# Fitting an antibody to a strand-and-loop site on a Clostridiaceae protein

A surface that mixes hydrophobic side chains with charges and amides poses a chemical problem: a binder has to cover the oily parts without leaving polar groups cut off from both water and partners. The site considered here, on a glycosyl hydrolase 115 C-terminal domain-containing protein from Clostridiaceae, presented such a mixture to an antibody Fv. All structures and outcomes below were computed from models of the interface, and none was measured.

Target sequence: MDVAIKFPICNIIACEDIAINSEQKMYICNPFTGSSGKIMKRFFTYTVIQGIPNGEQIFKIQLLDSGNKLVKQTDETKVKVEENLIRAKTQWTNIMFQQSGEHSLRVLLKCNNFFEVIGSSNLYIK

Starting antibody: VH: EVQLQESGPGLVKPGGSLSLSCAASGFSISNYRLSWVRQTPERGLEWVAYIGAFEGLTYAPSTVKGRFTVSRDNAKNTLYLQMNSLTSEDTAVYYCAADDVWGPSLEEYWGQGTLVTVSS VL: DIQMTQSPASLSASVGDRVTITCRASENIDDYLAWYQQKPGKSPKLLVYNADSLAEGVPSRFSGSGSGTDFSLTISSLQPEDFATYYCQHSSVYTITFGSGTKLEIK

A model of the two together, with the target as the first chain:
């Protein structure tokens, strides 16, 4: 194992859809940073994690409201990492926001016996 | 050869402030989640702050939130705890601890503890 | 917040005994539970993490088990150096919670 200590670089973006064509090209459709309504029936997040050790890694994503309370989270996702990279598409359905204001999507990586936040982005809910 | 060493013991009056430091030697703290844990015979071990390895986010329980602030200085290889508005309930032995986030198994280091006494 | 209920609070045993200490979480914590040993005047020492993974250098007479809400630490044949206080611990993303401890004393 030649894992060097690195700060992973994590980017997450919310969008209306993610499509992959027959040539394996990805399209992130209508990315957004907020919603004018308190209900989102369906949306996606695309997550890229760079500088992560190869091998089995576990991550999850949390959506928090403006008071840092959990709105929803994904199940833990087990990934066999190659080339120090994770790329993940996540579908979110039937999200009801109880609070307006700045919400956050947080990407969490399992570090032995605990999870660490490795990246985030904001969603503003009117 | 690995060592965490808390600053020496402190005596402070209620309402006062105290800053603790924890110096690491034999390893670099930059790969580590860093924590402060305190202990009394009556309450046992109680976590009071931690700072993450990656985003530098800090966390504290409601019992000390707003009064205690954890920070790290990776260049000085040192962890800090700023304690404000102290009461007698904050009297305890304070430990610093470091958790390796990348190792093949969980590696954890603890300081030897430093007594903080809050009394008039 | 997650609460960790540890039992018994104290336990007397003889060298060679098999002892088991339990820890119950107030909600499902999967296998994210650790066990610590602490001798008087010393800092805590990690024994077990992820419920059943033995930390480096810990003797094989120690074992952890459980998942969800119910966990145990077992010492299969108690040695003189094992008389100590034992704590369970859970770490979530945002909080760290210790059990109240089990003091293991020589009979």
């Amino acid at each position: 194992m030649d894992v060097a200590i690195k700060f992973p670089i994590c980017n997450i973006i919310a969008c209306e859809d993610i499509a992959i064509n027959s040539e394996q090209k990805m399209y992130i459709c209508n990315p957004f940073t907020g919603s004018s309504g308190k209900i989102m029936k369906r949306f996606f997040t695309y997550t890229v994690i760079q500088g992560i050790p190869n091998g089995e890694q576990i991550f999850k994503i949390q959506l928090l409201d403006s008071g840092n309370k959990l709105v929803k989270q994904t199940d833990e996702t087990k990934v066999k990492v190659e080339e120090n990279l994770i790329r993940a598409k996540t579908q979110w359905t039937n999200i009801m926001f109880q609070q307006s204001g700045e919400h956050s999507l947080r990407v969490l990586l399992k570090c032995n016996n605990f999870f660490e936040v490795i990246g985030s982005s904001n969603l503003y809910i009117k | 050869e690995v060592q965490l060493q808390e600053s020496g013991p402190g005596l402070v009056k209620p309402g006062g402030s105290l800053s603790l430091s924890c110096a690491a030697s034999g390893f670099s703290i930059s790969n580590y989640r860093l924590s402060w844990v305190r202990q009394t015979p009556e309450r046992g071990l109680e976590w009071v702050a931690y700072i993450g390895a990656f985003e530098g986010l800090t966390y504290a329980p409601s019992t000390v939130k707003g009064r205690f602030t954890v920070s790290r200085d990776n260049a000085k290889n040192t962890l800090y705890l700023q304690m404000n508005s102290l009461t007698s309930e904050d009297t305890a032995v304070y430990y610093c601890a470091a958790d390796d986030v990348w190792g093949p198994s969980l590696e954890e280091y603890w300081g030897q503890g430093t007594l903080v006494t809050v009394s008039s | 917040d997650i609460q960790m209920t540890q039992s018994p609070a104290s336990l007397s045993a003889s060298v060679g005994d098999r002892v088991t200490i339990t820890c119950r979480a107030s909600e499902n914590i999967d296998d994210y539970l650790a066990w610590y040993q602490q001798k008087p005047g010393k800092s805590p020492k990690l024994l077990v993490y992820n419920a059943d993974s033995l930390a480096e250098g810990v003797p094989s007479r120690f074992s952890g088990s459980g998942s969800g809400t119910d966990f145990s630490l077992t010492i299969s044949s108690l040695q003189p150096e094992d008389f100590a206080t034992y704590y369970c611990q859970h770490s979530s993303v945002y909080t760290i919670t210790f059990g109240s401890g089990t003091k293991l004393e020589i009979k």

H: and L: mark the antibody's heavy and light chains, and residues without a prefix belong to the target. Numbering is sequential along each chain. Each step was applied to the baseline, the best design up to that point, and compared with it.

## The heavy-chain loops and the light-chain flank

At the start, CDR-H2 lay against the target strand carrying E116, V117 and I118, while CDR-H3 reached P8, P53, L109, C111 and F114. The light chain met E76, R106, N113 and F115, among others.

The first step, H:L57→A + H:S105→L, was predicted to impair binding severely. H:L57 in CDR-H2 had rested against V117, and H:S105 in CDR-H3 had only grazed N112. The variant could not be placed reliably on the target. Trimming a hydrophobic contact or crowding a polar loop might have been responsible, and neither replacement was kept.

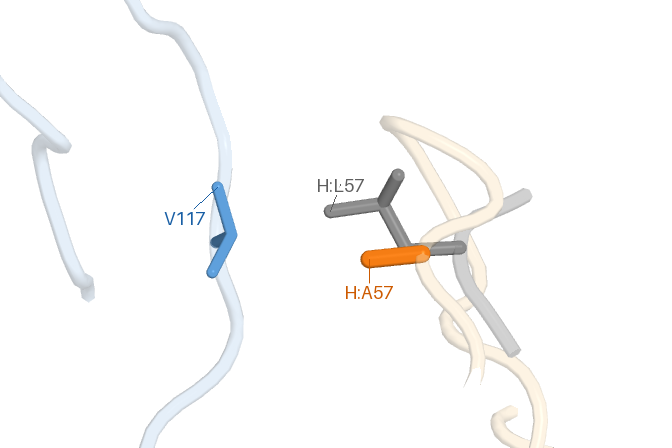
H:L57→A beside target V117, with the old side chain in gray, the new one in orange and the target in blue. Throughout, dashed lines are the polar contacts of just the one model drawn; the description keeps to bonds found in a majority of the models.

H:V101→W + L:D30→T gave a poorer predicted binder. H:V101 in CDR-H3 had nestled against C111 and F114, while L:D30 in CDR-L1 had sat near the similarly charged E76. Removing that repulsion was chemically reasonable, so the bulky indole may have been the problem, but the new complex was too uncertain to tell.

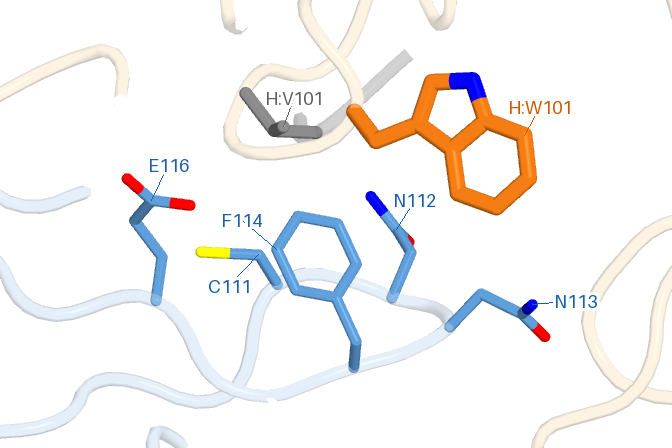
H:V101→W with target C111, N112, N113, F114 and E116.

L:Y94→D + L:T95→L, in CDR-L3, was predicted to be tolerated, without gain, and the baseline stood. The tyrosine's hydrogen bonds to Q62 and R106 gave way to a salt bridge between aspartate and R106, possibly an even trade. Neither threonine nor leucine at L:95 kept steady contact with the target.

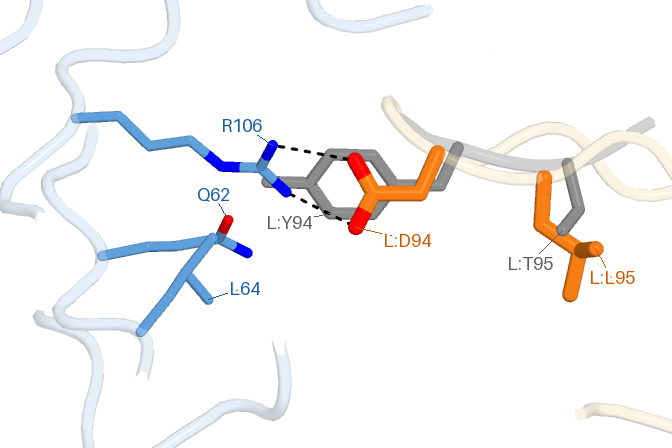
L:Y94→D + L:T95→L with target Q62, L64 and R106.

With H:G52→Y + H:L106→K, the modelled interaction became much weaker. H:G52 in CDR-H2 had just reached E116, and H:L106 in CDR-H3 had leaned on N112. No dependable binding geometry emerged. A ring may not have fitted in the glycine's space, or the lysine's charge may have been costly to shield from water.

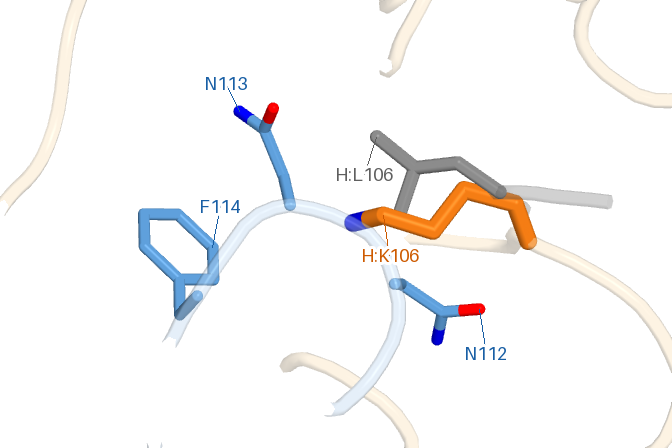
H:L106→K with target N112, N113 and F114.

H:G103→W + L:Y94→F was far inferior by the score. It put a large ring where the CDR-H3 glycine had skimmed N112, and removed the hydroxyl from the tyrosine that had bonded to Q62 and R106. Either change could have mattered, and the model offered no trustworthy arrangement to inspect.

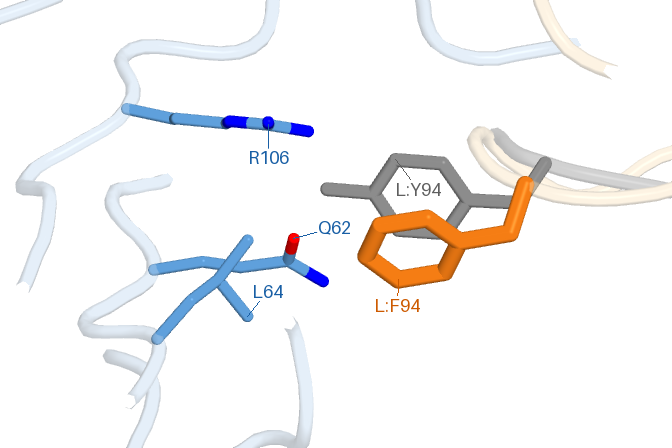
L:Y94→F with target Q62, L64 and R106.

The single CDR-H2 replacement H:Y59→R was predicted to be damaging. The tyrosine had made only marginal contact with V117. A positive charge may have been unwelcome near that hydrophobic residue and R106, although the variant's position on the target remained unresolved.

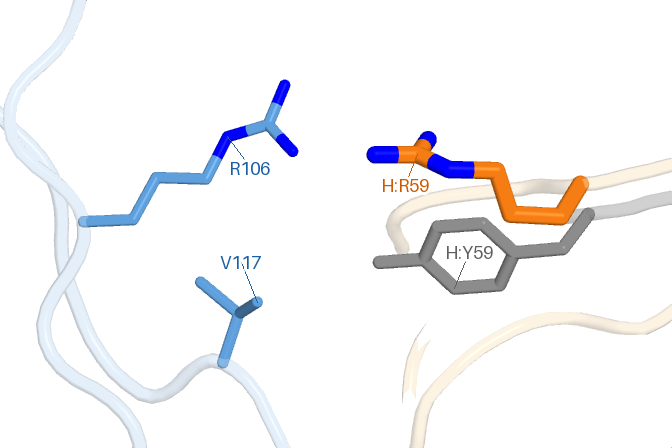
H:Y59→R with target R106 and V117.

H:R33→V + H:E55→T was inferior by the score, leaving the starting design as the baseline. H:R33 in CDR-H1 had lain against F114, and H:E55 in CDR-H2 against V117 and I118. Short, branched side chains perhaps lacked the reach for these contacts, an inference with no reliable model to check it.

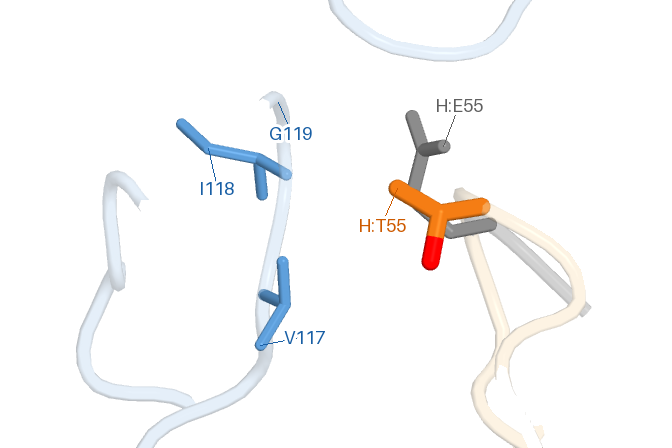
H:E55→T with target V117, I118 and G119.

## Around the asparagine loop and the adjoining strand

H:G103→R + L:L33→F left predicted binding about level and was not adopted. The arginine brushed I5 and N112, while L:33 in CDR-L1 stayed at the fringe of N113. Nearby, H:D100 and H:L106 let go of N112 as L:N50 took it up, and H:F54 exchanged C111 for V117. These shifts may have cancelled out. Glycine was evidently not essential at H:103.

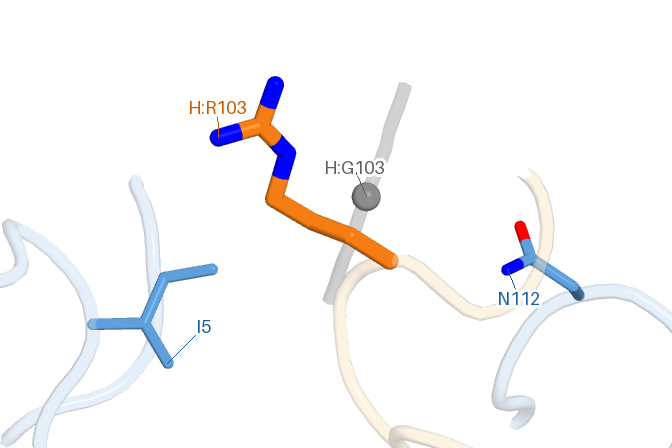
H:G103→R with target I5 and N112.

H:E55→Q + L:S91→D was predicted to improve binding and became the baseline. Glutamine preserved the contacts with V117 and I118 and added a hydrogen bond to the I118 backbone. Its neutral amide can donate such a bond, unlike a carboxylate, and plausibly suited this hydrophobic stretch better. L:D91 in CDR-L3 only skirted F114, but its contribution could not be separated.

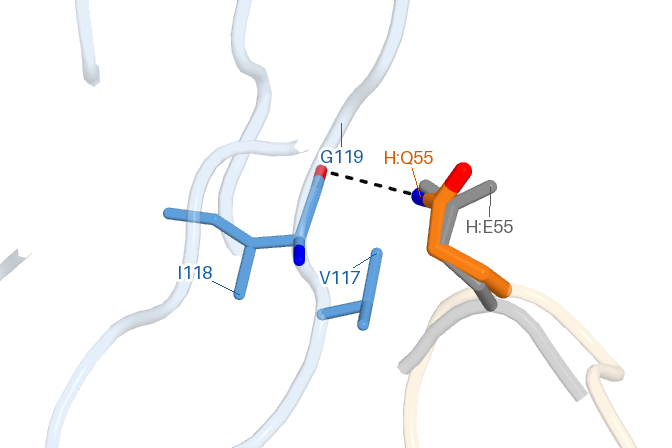
H:E55→Q with target V117, I118 and G119.

The modelled interaction weakened with H:D100→T + L:Y94→I. Threonine in CDR-H3 retained the backbone hydrogen bond to N112. Isoleucine, however, lost the tyrosine's hydrogen bond and close contact with Q62, and scarcely reached L64 and N68. Giving up a polar interaction without a substitute seemed the likelier cause.

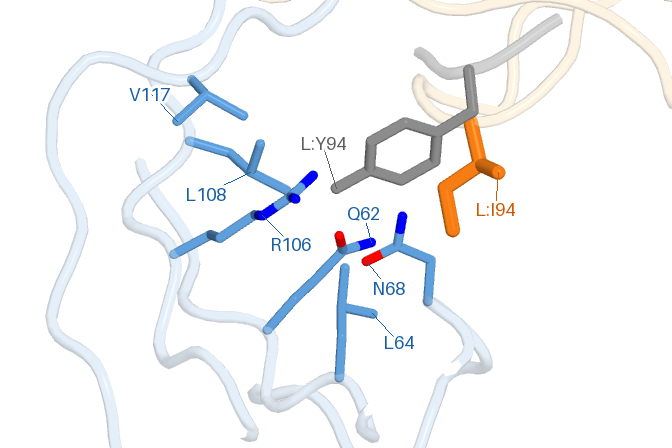
L:Y94→I with target Q62, L64, N68 and R106.

L:Y49→F, in the framework, was neither superior nor inferior by the score. Both rings sat against N113, suggesting that the hydroxyl added little there. The baseline kept its tyrosine.

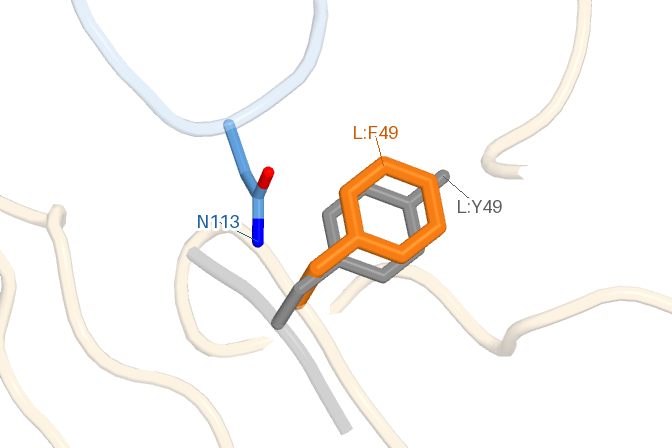
L:Y49→F with target N113.

H:Q55→L + H:D100→W produced a much better predicted binder, and both replacements were carried forward. Leucine gave up the hydrogen bond to I118 but covered V117, I118 and G119. Tryptophan lost the backbone bond to N112 and made only glancing contact with C111 and F114.

Their neighbours adjusted too: H:S105 formed a backbone hydrogen bond to N112, and H:F54 gained one to E116 along with contact with L109, while H:W102 left I52. A better hydrophobic match along the strand and a resettling of the loops could both have helped, so neither replacement could take the credit alone.

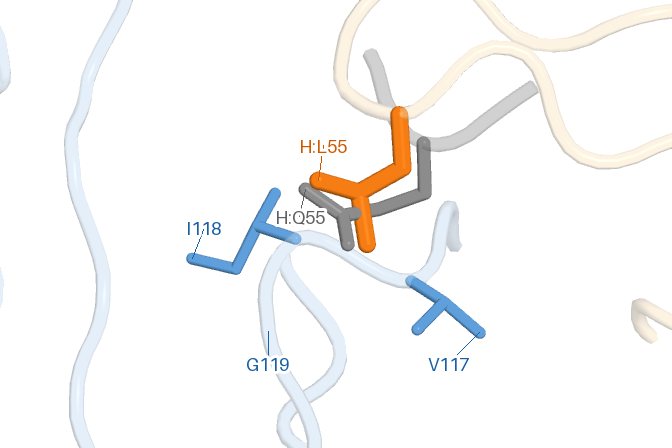
H:Q55→L with target V117, I118 and G119.

## The target's N-terminal segment and the strand contacts

H:N31→R + H:F54→Y was predicted to be highly damaging. In CDR-H1, arginine turned faint contacts into a hydrogen bond to the I5 backbone and a firmer fit against F7. In CDR-H2, tyrosine kept most of the phenylalanine's partners but lost L109. A hydroxyl may have been costly in those nonpolar surroundings, though the contacts hardly explained so large a drop.

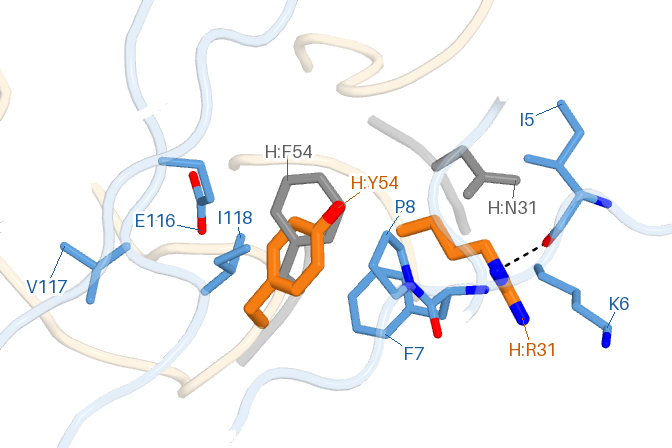
H:N31→R + H:F54→Y with target I5, F7, P8, E116 and I118.

H:E107→K strengthened the modelled interaction and joined the baseline. This CDR-H3 glutamate had no stable target partner, whereas lysine formed a salt bridge with D2. H:N31 also settled against A4 and I5 and bonded to the I5 backbone. Because the replacement came alone, the gain was its own, probably through a better charge match with the target's N-terminus.

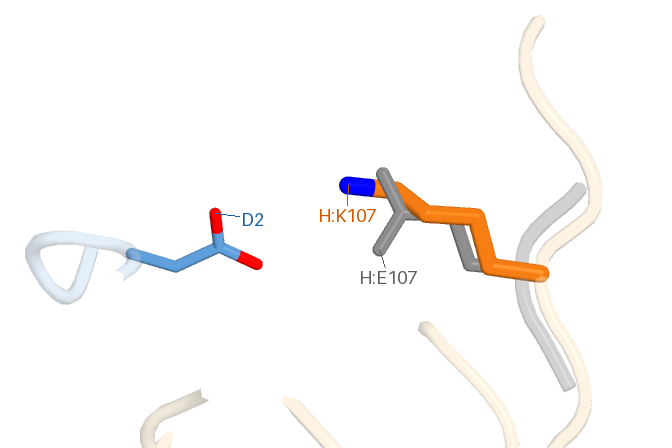
H:E107→K with target D2.

A far poorer predicted binder resulted from H:W100→D + H:W102→R. H:W100 had by then been resting on I5, and H:W102 had spanned I5, P8, P53 and L109. Aspartate only grazed N112 and F114, while arginine turned to F7 and the K6 backbone. The hydrogen bonds from H:N31 to I5 and H:S105 to N112 also disappeared. The new contacts apparently could not make up for stripping two large rings from a hydrophobic patch.

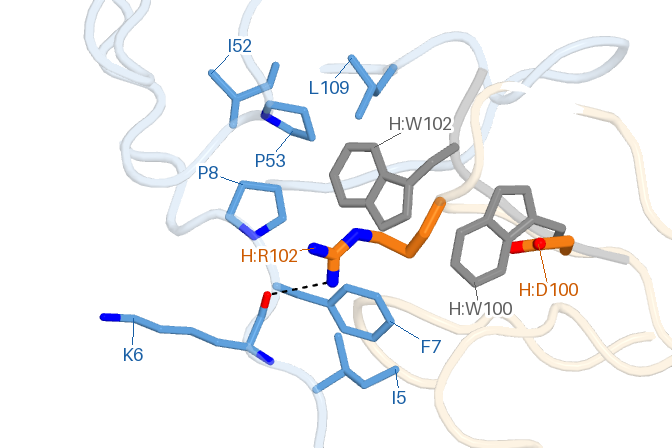
H:W100→D + H:W102→R with target I5, K6, F7, P8, P53 and L109.

H:R33→M was predicted to impair binding greatly, so arginine stayed. Methionine still lay against F114, and the changes elsewhere were mixed, including the loss of H:N31's contact with A4 and H:A53's with F7. The contacts did not account for the size of the effect. Arginine's charged head may have favored the F114 ring or nearby E116, or supported the antibody's own loops.

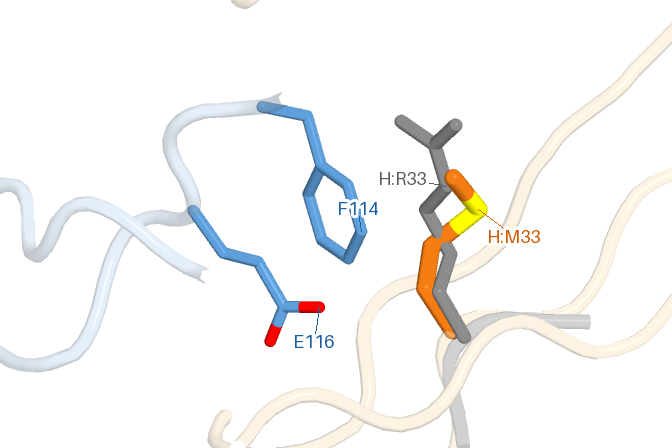
H:R33→M with target F114 and E116.

H:F27→H + L:Y94→D was predicted to be advantageous and was kept. Histidine in CDR-H1 settled against M1, which phenylalanine had hardly reached, and aspartate exchanged a hydrogen bond to Q62 for a salt bridge with R106. H:L106 gained contact with N112, while H:N31 lost its hold on A4 and I5. Since L:Y94→D had earlier been part of a neutral pair, the gain may have come from the histidine, the altered baseline or both.

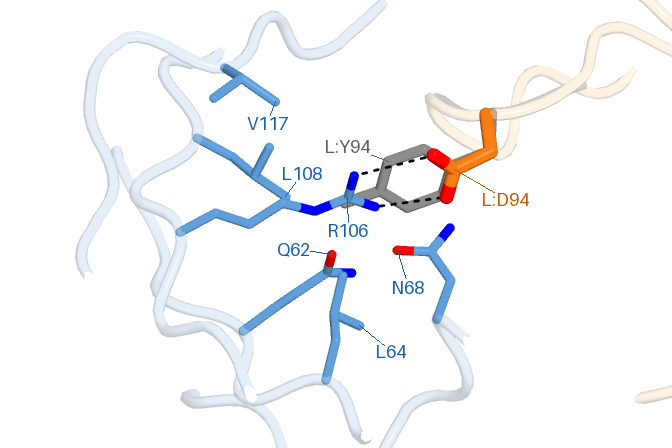
L:Y94→D with target Q62, L64, R106 and L108.

## The interface as a whole

That step yielded the best design overall, far superior to the start by the score and with a confidently modelled interface. It carried H:F27→H + H:E55→L + H:D100→W + H:E107→K + L:S91→D + L:Y94→D.

Final antibody: VH: EVQLQESGPGLVKPGGSLSLSCAASGHSISNYRLSWVRQTPERGLEWVAYIGAFLGLTYAPSTVKGRFTVSRDNAKNTLYLQMNSLTSEDTAVYYCAADWVWGPSLKEYWGQGTLVTVSS VL: DIQMTQSPASLSASVGDRVTITCRASENIDDYLAWYQQKPGKSPKLLVYNADSLAEGVPSRFSGSGSGTDFSLTISSLQPEDFATYYCQHDSVDTITFGSGTKLEIK

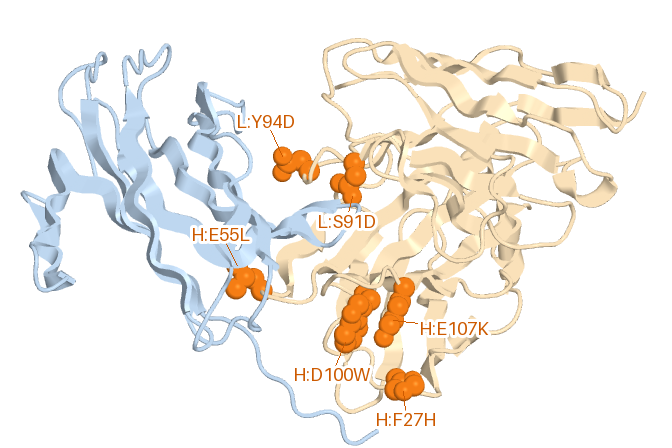
The final complex, with the target in pale blue, the antibody in pale orange and the side chains that differ from the start as orange spheres.

The predictions favored a hydrophobic centre supplied by the heavy chain. Aromatic H:F54 and H:W102 covered the patch around P8 and L109, compact H:V101 met C111 and F114, and leucines at H:55 and H:57 lay over the strand at V117. Backbone hydrogen bonds tied H:A53 and H:F54 to E116, and H:S105 to N112. Beside F114, arginine was strongly preferred to methionine at H:33.

Around that centre, they favored polar partners and complementary charges: L:Y32 at E76, aspartate at L:94 facing R106 or tyrosine there reaching Q62, and lysine at H:107, although its bridge to D2 was not among the final model's main contacts. Either tyrosine or phenylalanine served at L:49. Support for H:H27, H:L55, H:W100, L:D91 and L:D94 came only from paired replacements.

The predictions argued against arginine at H:59 and, less certainly because those replacements came in pairs, against shortening H:L57, adding large rings at H:52 or H:101, making H:F54 or H:W102 more polar, and leaving L:94 without a polar group.